# Antibody recognition of a plasmid maintenance system killer protein

The target is a bacterial plasmid maintenance system killer protein, or possibly one domain of it. Its site combines the amino-terminal segment, a helix rich in basic residues, the loop that follows, and a second helical stretch bearing glutamates.

Target sequence: MIENFKDRRLKRLYERADRSKIQADLVDKVERILARLEQALVIEDMDLPGYRLHSLKGDLKGFWSVSISGNWRVIFRFENGKARDVEMIDYH

Starting antibody Fv: VH: QVQLVQSGAEVKKPGASVKVSCKASGYTFTDYDINWMRQAPGQGLEWMGWIDPDDGDTKYADKFQGRVTFTLDTSISTAYMELSRLRSDDTAVYYCARLLEGRNYFYYWGQGTLVTVSS VL: DVVMTQSPLSLPVTLGQPASISCRSSQSLNSELGINRYHWYLQKPGQSPQLLIYKVSNRFSGVPDRFSGSGSGTDFTLKISRVEAEDVGVYYCMQLGNQTYTFGQGTKLEIK

Structure prediction before any mutation:
């Protein structure tokens, strides 16, 4: 389950159902990723086709990444069935 | 500890306006919307809308559009709801409320403000 | 706008008997995130509303297991397996959609 968001766009999507702060071609996939993340009990629950689940290194050590589309990803910390610091990032 | 403290009860005549305050404490005021609800005696809850203290953006329920205005004084962490052209069926308890952290359901509620509209 | 319709609006119940409250949304939220947007509140006499069930079927902290929620699409149900005196109050379903919150009309549960 998701405990918090570091990303204001995701916070507004979750708290208000406000889709307008996320690119229209990304927002459906973002909602599906968040819905899956809310139900995840173990990190492997996020290992779906097309998600490209992997752990991050360096400055983002401790984060997992799943793909939205193109260069866009959802990143998050995951421990004990809880997702924290959920963000949406662009690798441009 | 998050607290929402509202202004006291009001008695108004039809056609007047009322302004209810909601003073927030125990959190960063700009991080969460303030939502307003009302409840007429013996009746159900109605959502009136929200205001975002970060940028002043608002959303009003259709029923109240044109009669309600939400405002802020961020210097004292206070939100205001003003309802104009009052009618007798506006008699209700008015609440401010905030979502639980990271959720989309109301958890923190003000104590309520009774507004009575009578001739 | 979304309309939430509760049934029944008045629910007199004998102590120890089951109770059921239904809620119908005018719009389906069949997306996986959509189920995270349906909640139930209980307002006990003289109190502010309190969260009872979140995300259709999850009991909030401290809520007894005699309460259960279910539903999908447009139809949602709250059940109490054995009504106790402390269960008296008004029950509301609530939906978040399109930046708005919508409450059902409320169901007043009373002991007869």
């Amino acid at each position: 389950m998701i405990e918090n968001f570091k990303d204001r766009r995701l916070k507004r999507l979750y708290e208000r159902a406000d889709r307008s702060k996320i690119q229209a071609d990304l927002v459906d996939k973002v909602e599906r990723i968040l819905a899956r993340l809310e139900q995840a009990l173990v990190i492997e629950d996020m290992d779906l086709p097309g998600y490209r689940l992997h752990s991050l290194k360096g400055d983002l050590k401790g984060f997992w990444s799943v793909s939205i589309s193109g260069n866009w990803r959802v990143i998050f910390r995951f421990e004990n069935g809880k997702a924290r610091d959920v963000e949406m990032i662009d690798y441009h | 500890q998050v607290q929402l403290v509202q202004s006291g009860a009001e008695v108004k005549k039809p056609g007047a306006s009322v302004k209810v305050s909601c003073k927030a404490s125990g959190y960063t005021f700009t991080d969460y919307d303030i939502n307003w609800m009302r409840q007429a005696p013996g009746q159900g809850l109605e959502w009136m809308g929200w205001i975002d203290p970060d940028d002043g953006d608002t959303k009003y329920a259709d029923k109240f559009q044109g009669r309600v205005t939400f405002t802020l004084d961020t210097s004292i962490s206070t939100a205001y709801m003003e309802l104009s052209r009052l009618r007798s069926d506006d008699t209700a308890v008015y609440y401010c409320a905030r979502l639980l952290e990271g959720r989309n359901y109301f958890y923190y509620w003000g104590q309520g403000t009774l507004v009575t509209v009578s001739s | 706008d979304v309309v939430m319709t509760q049934s029944p609006l008045s629910l007199p119940v004998t102590l120890g008997q089951p109770a059921s409250i239904s809620c119908r949304s005018s719009q389906s939220l069949n997306s996986e995130l959509g189920i995270n947007r349906y909640h139930w509140y209980l307002q006990k006499p003289g109190q502010s509303p309190q969260l009872l069930i979140y995300k259709v079927s999850n009991r909030f902290s401290g809520v007894p297991d005699r309460f259960s929620g279910s539903g999908s699409g447009t139809d949602f149900t709250l059940k109490i397996s054995r009504v106790e005196a402390e269960d008296v109050g008004v029950y509301y379903c609530m939906q978040l959609g399109n930046q708005t919150y919508t409450f059902g009309q409320g169901t007043k549960l009373e002991i007869k």

All structures and binding effects described here are inferred by computation, not observed in experiments. Numbering is sequential along each chain. Antibody residues are marked heavy-chain or light-chain, and unmarked residues belong to the target. Each mutant is made from, and compared with, the best design so far, called the parent.

## The charged heavy-chain loops and their light-chain partners

The heavy-chain D52T/R103T mutant ranks lower than the starting design. Heavy-chain D52 forms salt bridges with target R12 and R16, whereas threonine only hydrogen-bonds to R16. Heavy-chain R103 reaches E38 and the backbone of I2, and its short replacement reaches neither. Lost charge pairing is a plausible cause, although the mutations cannot be separated.

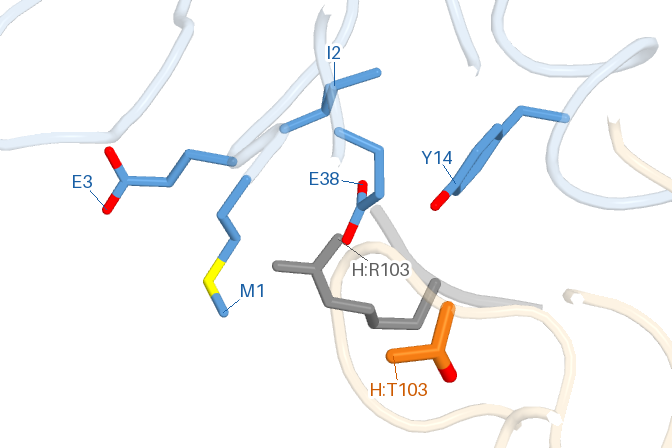
Heavy-chain R103T is shown with target I2, Y14 and E38, with the old side chain gray, the new one orange and target residues blue. In every panel, a dashed line is a polar contact in that particular model; the text goes by what most predictions agree on, which may be fewer bonds.

Heavy-chain D52R/E101R/G102Y with light-chain N98A is predicted to bind far more weakly. The mutant cannot be placed reliably on the target, so its contacts are unknown. In the parent's arrangement, heavy-chain R52 would face the like charges of R12 and R16, and heavy-chain Y102 might crowd the surface near E3 and E15.

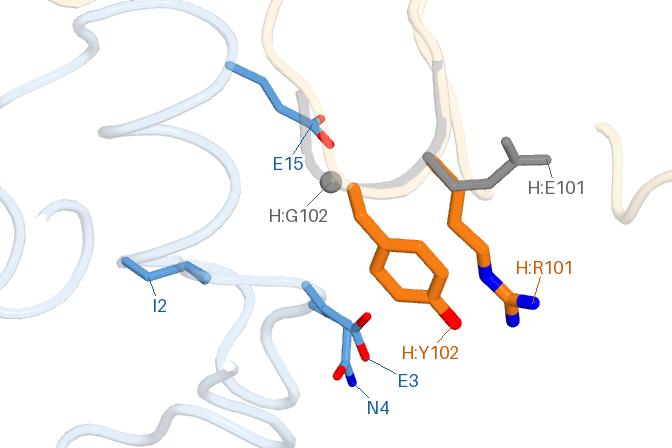
Heavy-chain G102Y/E101R is laid onto the parent's pose beside target I2, E3, N4 and E15.

Pairing heavy-chain D52Q with light-chain L33R leaves the rank about unchanged, and the parent is retained. The glutamine gives up the salt bridges to R12 and R16, while light-chain position 33 shifts from Y14, E31 and A35 to R32. New contacts, from heavy-chain D55 to R8 and light-chain I35 to E31, may compensate.

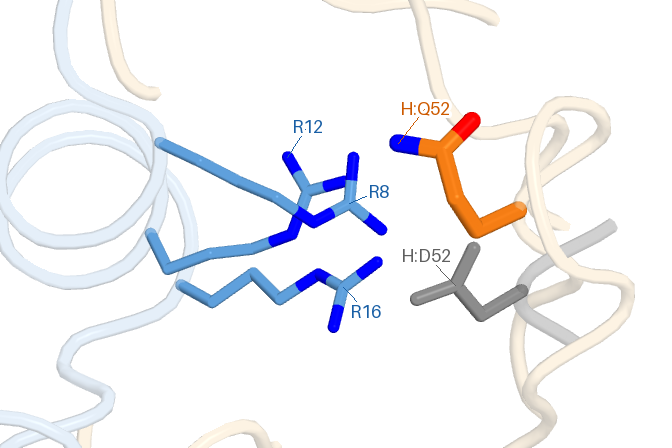
Heavy-chain D52Q appears with target R8, R12 and R16.

The mutant carrying heavy-chain D33Q/G102R and light-chain E32Q/L96Y ranks far lower. No dependable complex emerges to explain this. In the parent, heavy-chain D33 pairs with R16 and light-chain L96 rests against R16 and A17, so removing charge and adding bulk may disturb that arginine's surroundings.

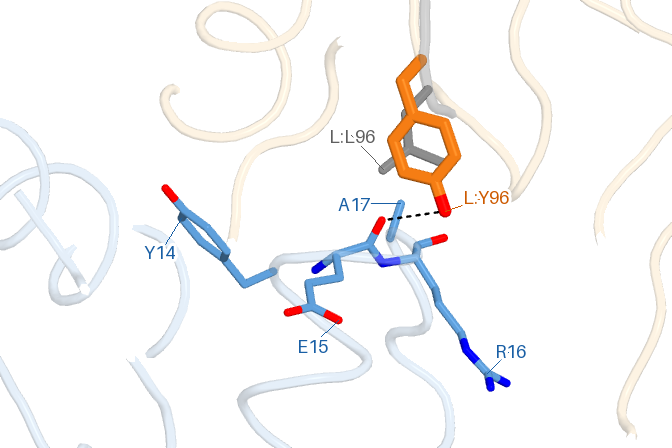
Light-chain L96Y is drawn with target Y14, E15, R16 and A17.

## Light-chain CDR3 and the surface around E15 and R16

Much weaker binding is predicted for heavy-chain R103W with light-chain Q99R. The tryptophan lies against M1 but loses the arginine's bonds to I2 and E38. Light-chain R99 keeps its backbone hydrogen bond to R16 and gains a salt bridge to D18, yet brings positive charge close to R16. The lost bonds, the repulsion or both could account for the decline.

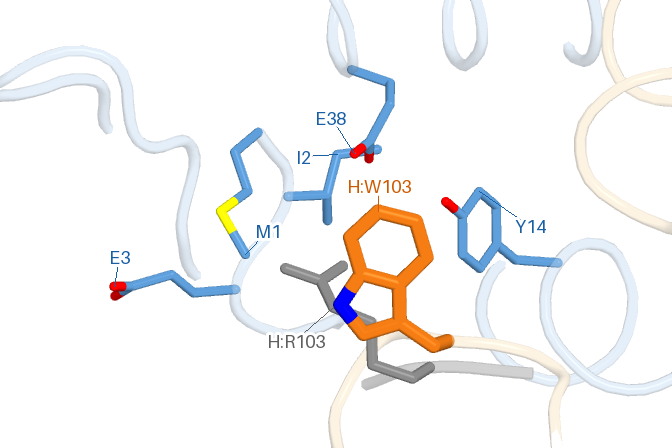
Heavy-chain R103W is shown with target M1, I2 and E38.

Light-chain F60A/Y101W is predicted to bind far more tightly and becomes the parent. Light-chain Y101 hydrogen-bonds to the backbone of E15, whereas tryptophan packs against R16, offering a broad aromatic face of the kind that suits arginine. Heavy-chain G102 gains a backbone hydrogen bond to E15, although hydrogen bonds to K11 and Y14 disappear elsewhere. Light-chain position 60 makes no persistent contact in either form, so tryptophan is the likelier contributor, but its effect is not isolated.

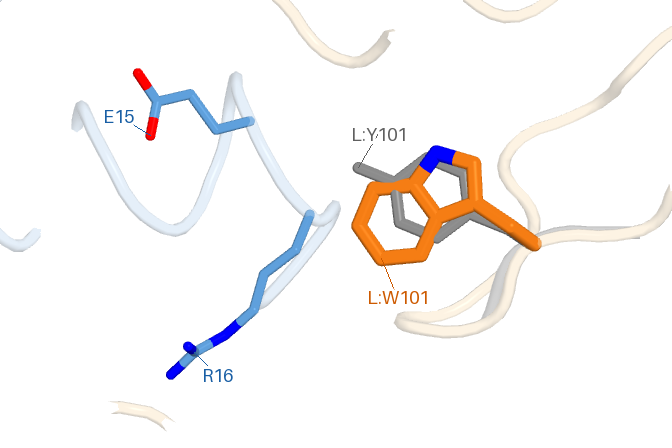
Light-chain Y101W appears beside target E15 and R16.

Heavy-chain D54Q with light-chain W101Q ranks far below this new parent. Heavy-chain Q54 still lies against R8, but with a hydrogen bond in place of a salt bridge. Light-chain Q101 loses the packing against R16, and the bond from heavy-chain G102 to E15 also goes. The result is consistent with a role for the aromatic ring, the acid or both.

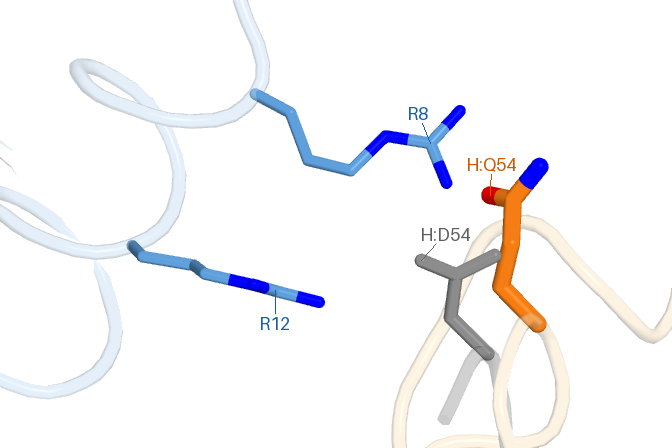
Heavy-chain D54Q is drawn with target R8 and R12.

## Light-chain CDR1, heavy-chain CDR3 and the E38 region

Combining heavy-chain N104T with light-chain N36Q gives a higher rank, and both mutations are carried forward. Threonine preserves the packing against E15. Light-chain N36 only grazes Y14 and E38, while glutamine, longer by a methylene group, settles against E38. That reach may explain the gain, even though light-chain K55 stops packing there and heavy-chain E101 approaches the like-charged E15.

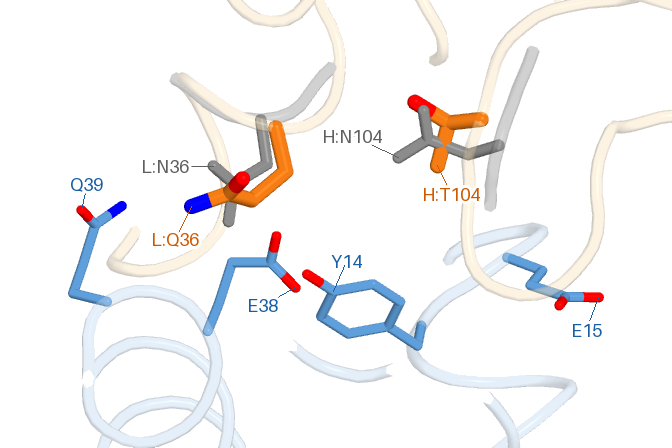
Heavy-chain N104T and light-chain N36Q are shown with target Y14, E15, E38 and Q39.

Heavy-chain Y32H/L99P with light-chain E32L/Q99G is expected to bind much more weakly. Proline abandons the leucine's contact with E15, and glycine loses the glutamine's packing against D18 along with the backbone hydrogen bond to R16. Both may also alter loop shape. Light-chain position 32 moves from R32 to A35, while heavy-chain position 32 remains marginal beside K11.

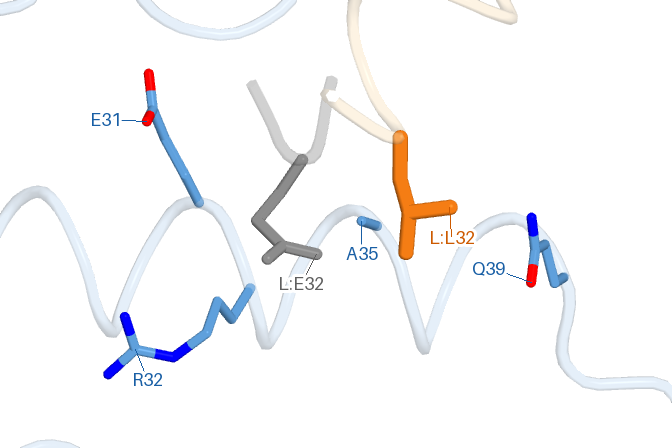
Light-chain E32L appears with target E31, R32, A35 and Q39.

The heavy-chain D54Y/R103K mutant ranks lower. Tyrosine keeps the packing against R8 but cannot reproduce the aspartate's salt bridges, which in this parent reach R8 and R12. Lysine holds the backbone of I2 while losing M1 and E38. Charge pairing thus declines in separate parts of the site, and either loss could matter.

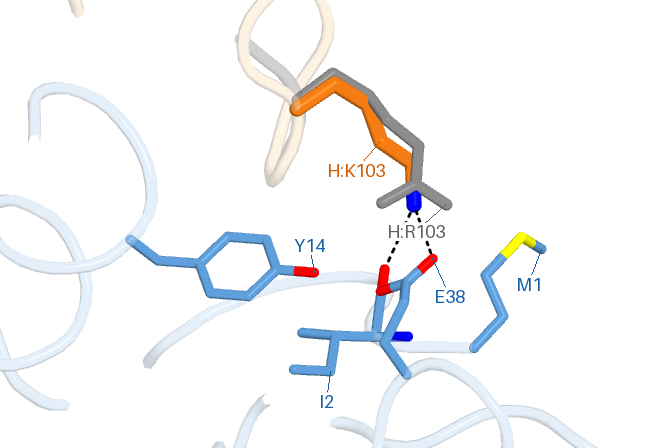
Heavy-chain R103K is drawn with target M1, I2, Y14 and E38.

## Contacts across both helices

Weaker binding is predicted for heavy-chain Y32F/D54S/E101D with light-chain R37K. Around K11 little is lost, since phenylalanine now packs there and heavy-chain D101 preserves the salt bridge. Serine, however, only brushes R8 and R12, and light-chain K37 no longer pairs with E31. These missing salt bridges are the more probable explanation.

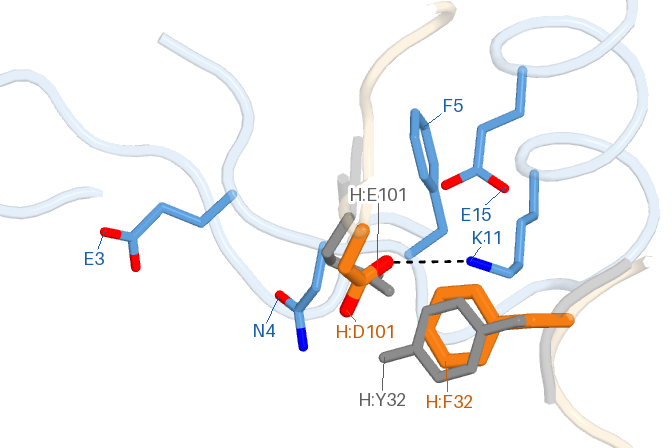
Heavy-chain E101D/Y32F is shown with target N4, K11 and E15.

Heavy-chain D52R with light-chain L33D ranks far lower. Its binding geometry is uncertain, as with the earlier mutant containing heavy-chain D52R, which suggests repulsion by R12 and R16. The light-chain mutation may add a penalty by placing an acid where leucine lies against Y14, E31, L34 and A35.

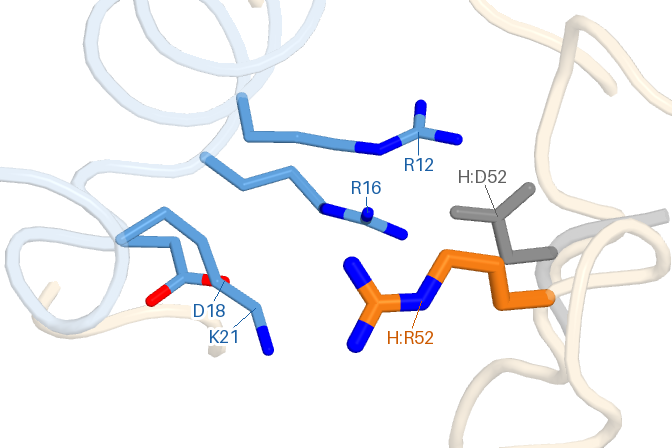
Heavy-chain D52R appears with target R12, R16, D18 and K21.

Heavy-chain R103K with light-chain G34L/I35L/N98D is predicted to bind more tightly and replaces the parent. Here lysine gives up M1 but retains both I2 and E38, so its earlier loss of E38 seems to depend on context. The light-chain positions make little or no target contact before or after mutation. Elsewhere, heavy-chain D52 gains packing against R16, and heavy-chain T104 against Y14. The benefit may be indirect, and the contacts do not identify its source.

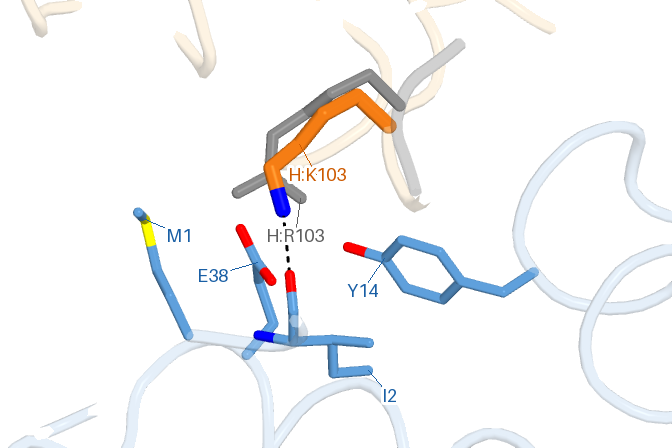
Heavy-chain R103K is shown beside target M1, I2, Y14 and E38.

## Heavy-chain CDR1 and the target arginines

With heavy-chain D31G/D55T/L99D and light-chain G97D, the design ranks far lower. The salt bridges from heavy-chain D31 to R8 and heavy-chain D55 to R12 vanish, and heavy-chain D54 also releases R12. Heavy-chain D99 loses the leucine's packing against E15, perhaps because the acids repel. Light-chain position 97 stays at the fringe of A17.

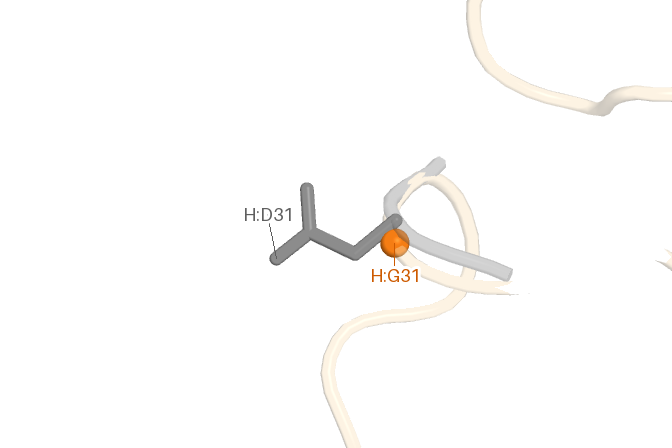
Heavy-chain D31G is shown with the parent laid onto the mutant's pose, with no target residue near enough to draw.

Heavy-chain T30M with light-chain W101N is predicted to bind far more weakly. Methionine loses the backbone hydrogen bond to R8, and asparagine lacks the tryptophan's contacts with E15 and R16. As with glutamine earlier, a smaller amide at light-chain position 101 accompanies a large decline, although again alongside another mutation.

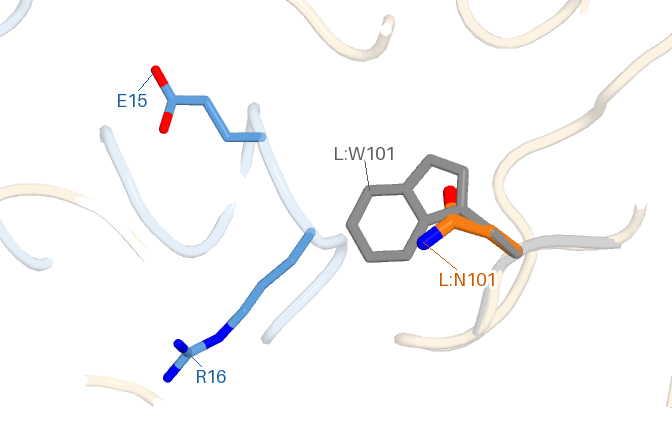
Light-chain W101N appears with target E15 and R16.

A much lower rank results from heavy-chain T30S/D33T with light-chain R37K/L96F. Phenylalanine maintains the packing against R16 and A17, but heavy-chain S30 loses the hydrogen bond to R8. Heavy-chain T33 and light-chain K37 forfeit the salt bridges to R16 and E31, respectively, and heavy-chain K103 releases E38. These polar losses probably underlie the decline.

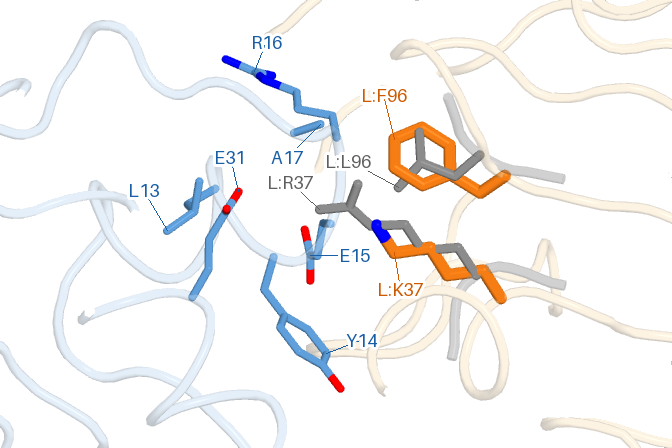
Light-chain L96F/R37K is drawn with target L13, R16, A17 and E31.

## The complete interface

The best design carries heavy-chain R103K/N104T and light-chain G34L/I35L/N36Q/F60A/N98D/Y101W. It ranks far higher than the starting antibody, and its interface is predicted with confidence.

Final sequence: VH: QVQLVQSGAEVKKPGASVKVSCKASGYTFTDYDINWMRQAPGQGLEWMGWIDPDDGDTKYADKFQGRVTFTLDTSISTAYMELSRLRSDDTAVYYCARLLEGKTYFYYWGQGTLVTVSS VL: DVVMTQSPLSLPVTLGQPASISCRSSQSLNSELLLQRYHWYLQKPGQSPQLLIYKVSNRASGVPDRFSGSGSGTDFTLKISRVEAEDVGVYYCMQLGDQTWTFGQGTKLEIK

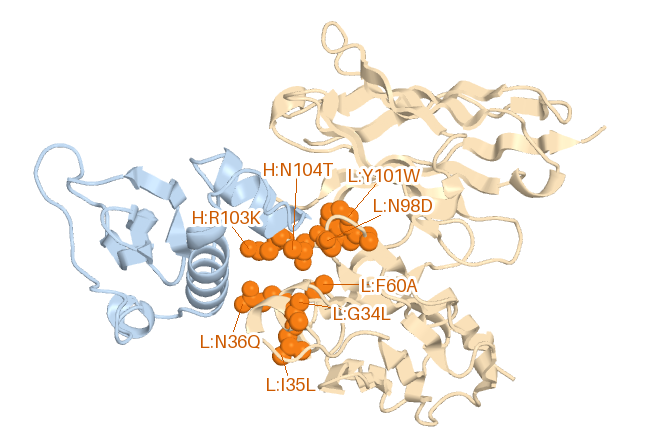
The final complex has the target in pale blue and the antibody in pale orange, with side chains that differ from the start as orange spheres.

The predictions favor a binder that complements the target's distribution of charge. Aspartates at heavy-chain positions 31, 33, 52, 54 and 55 meet R8, R12 and R16, while an acid at heavy-chain position 101 meets K11. On the acidic side, light-chain R37 pairs with E31, and light-chain K55 joins lysine or arginine at heavy-chain position 103 in pairing with E38.

The favored packing surrounds R16 with heavy-chain W50 and light-chain W101 and L96, while light-chain Q99 bonds to its backbone. Heavy-chain L99 and T104 cover E15, and light-chain L33 and the long, neutral light-chain Q36 engage Y14 and A35.

The predictions argue against arginine at heavy-chain position 52 or 102, tyrosine at heavy-chain position 102, amides at light-chain position 101 and lysine at light-chain position 37. They also disfavor neutral residues at heavy-chain positions 33, 54 and 103, and proline or aspartate at heavy-chain position 99. Because every mutant combines mutations, these preferences remain inferences, strongest where the same pattern recurs in different backgrounds.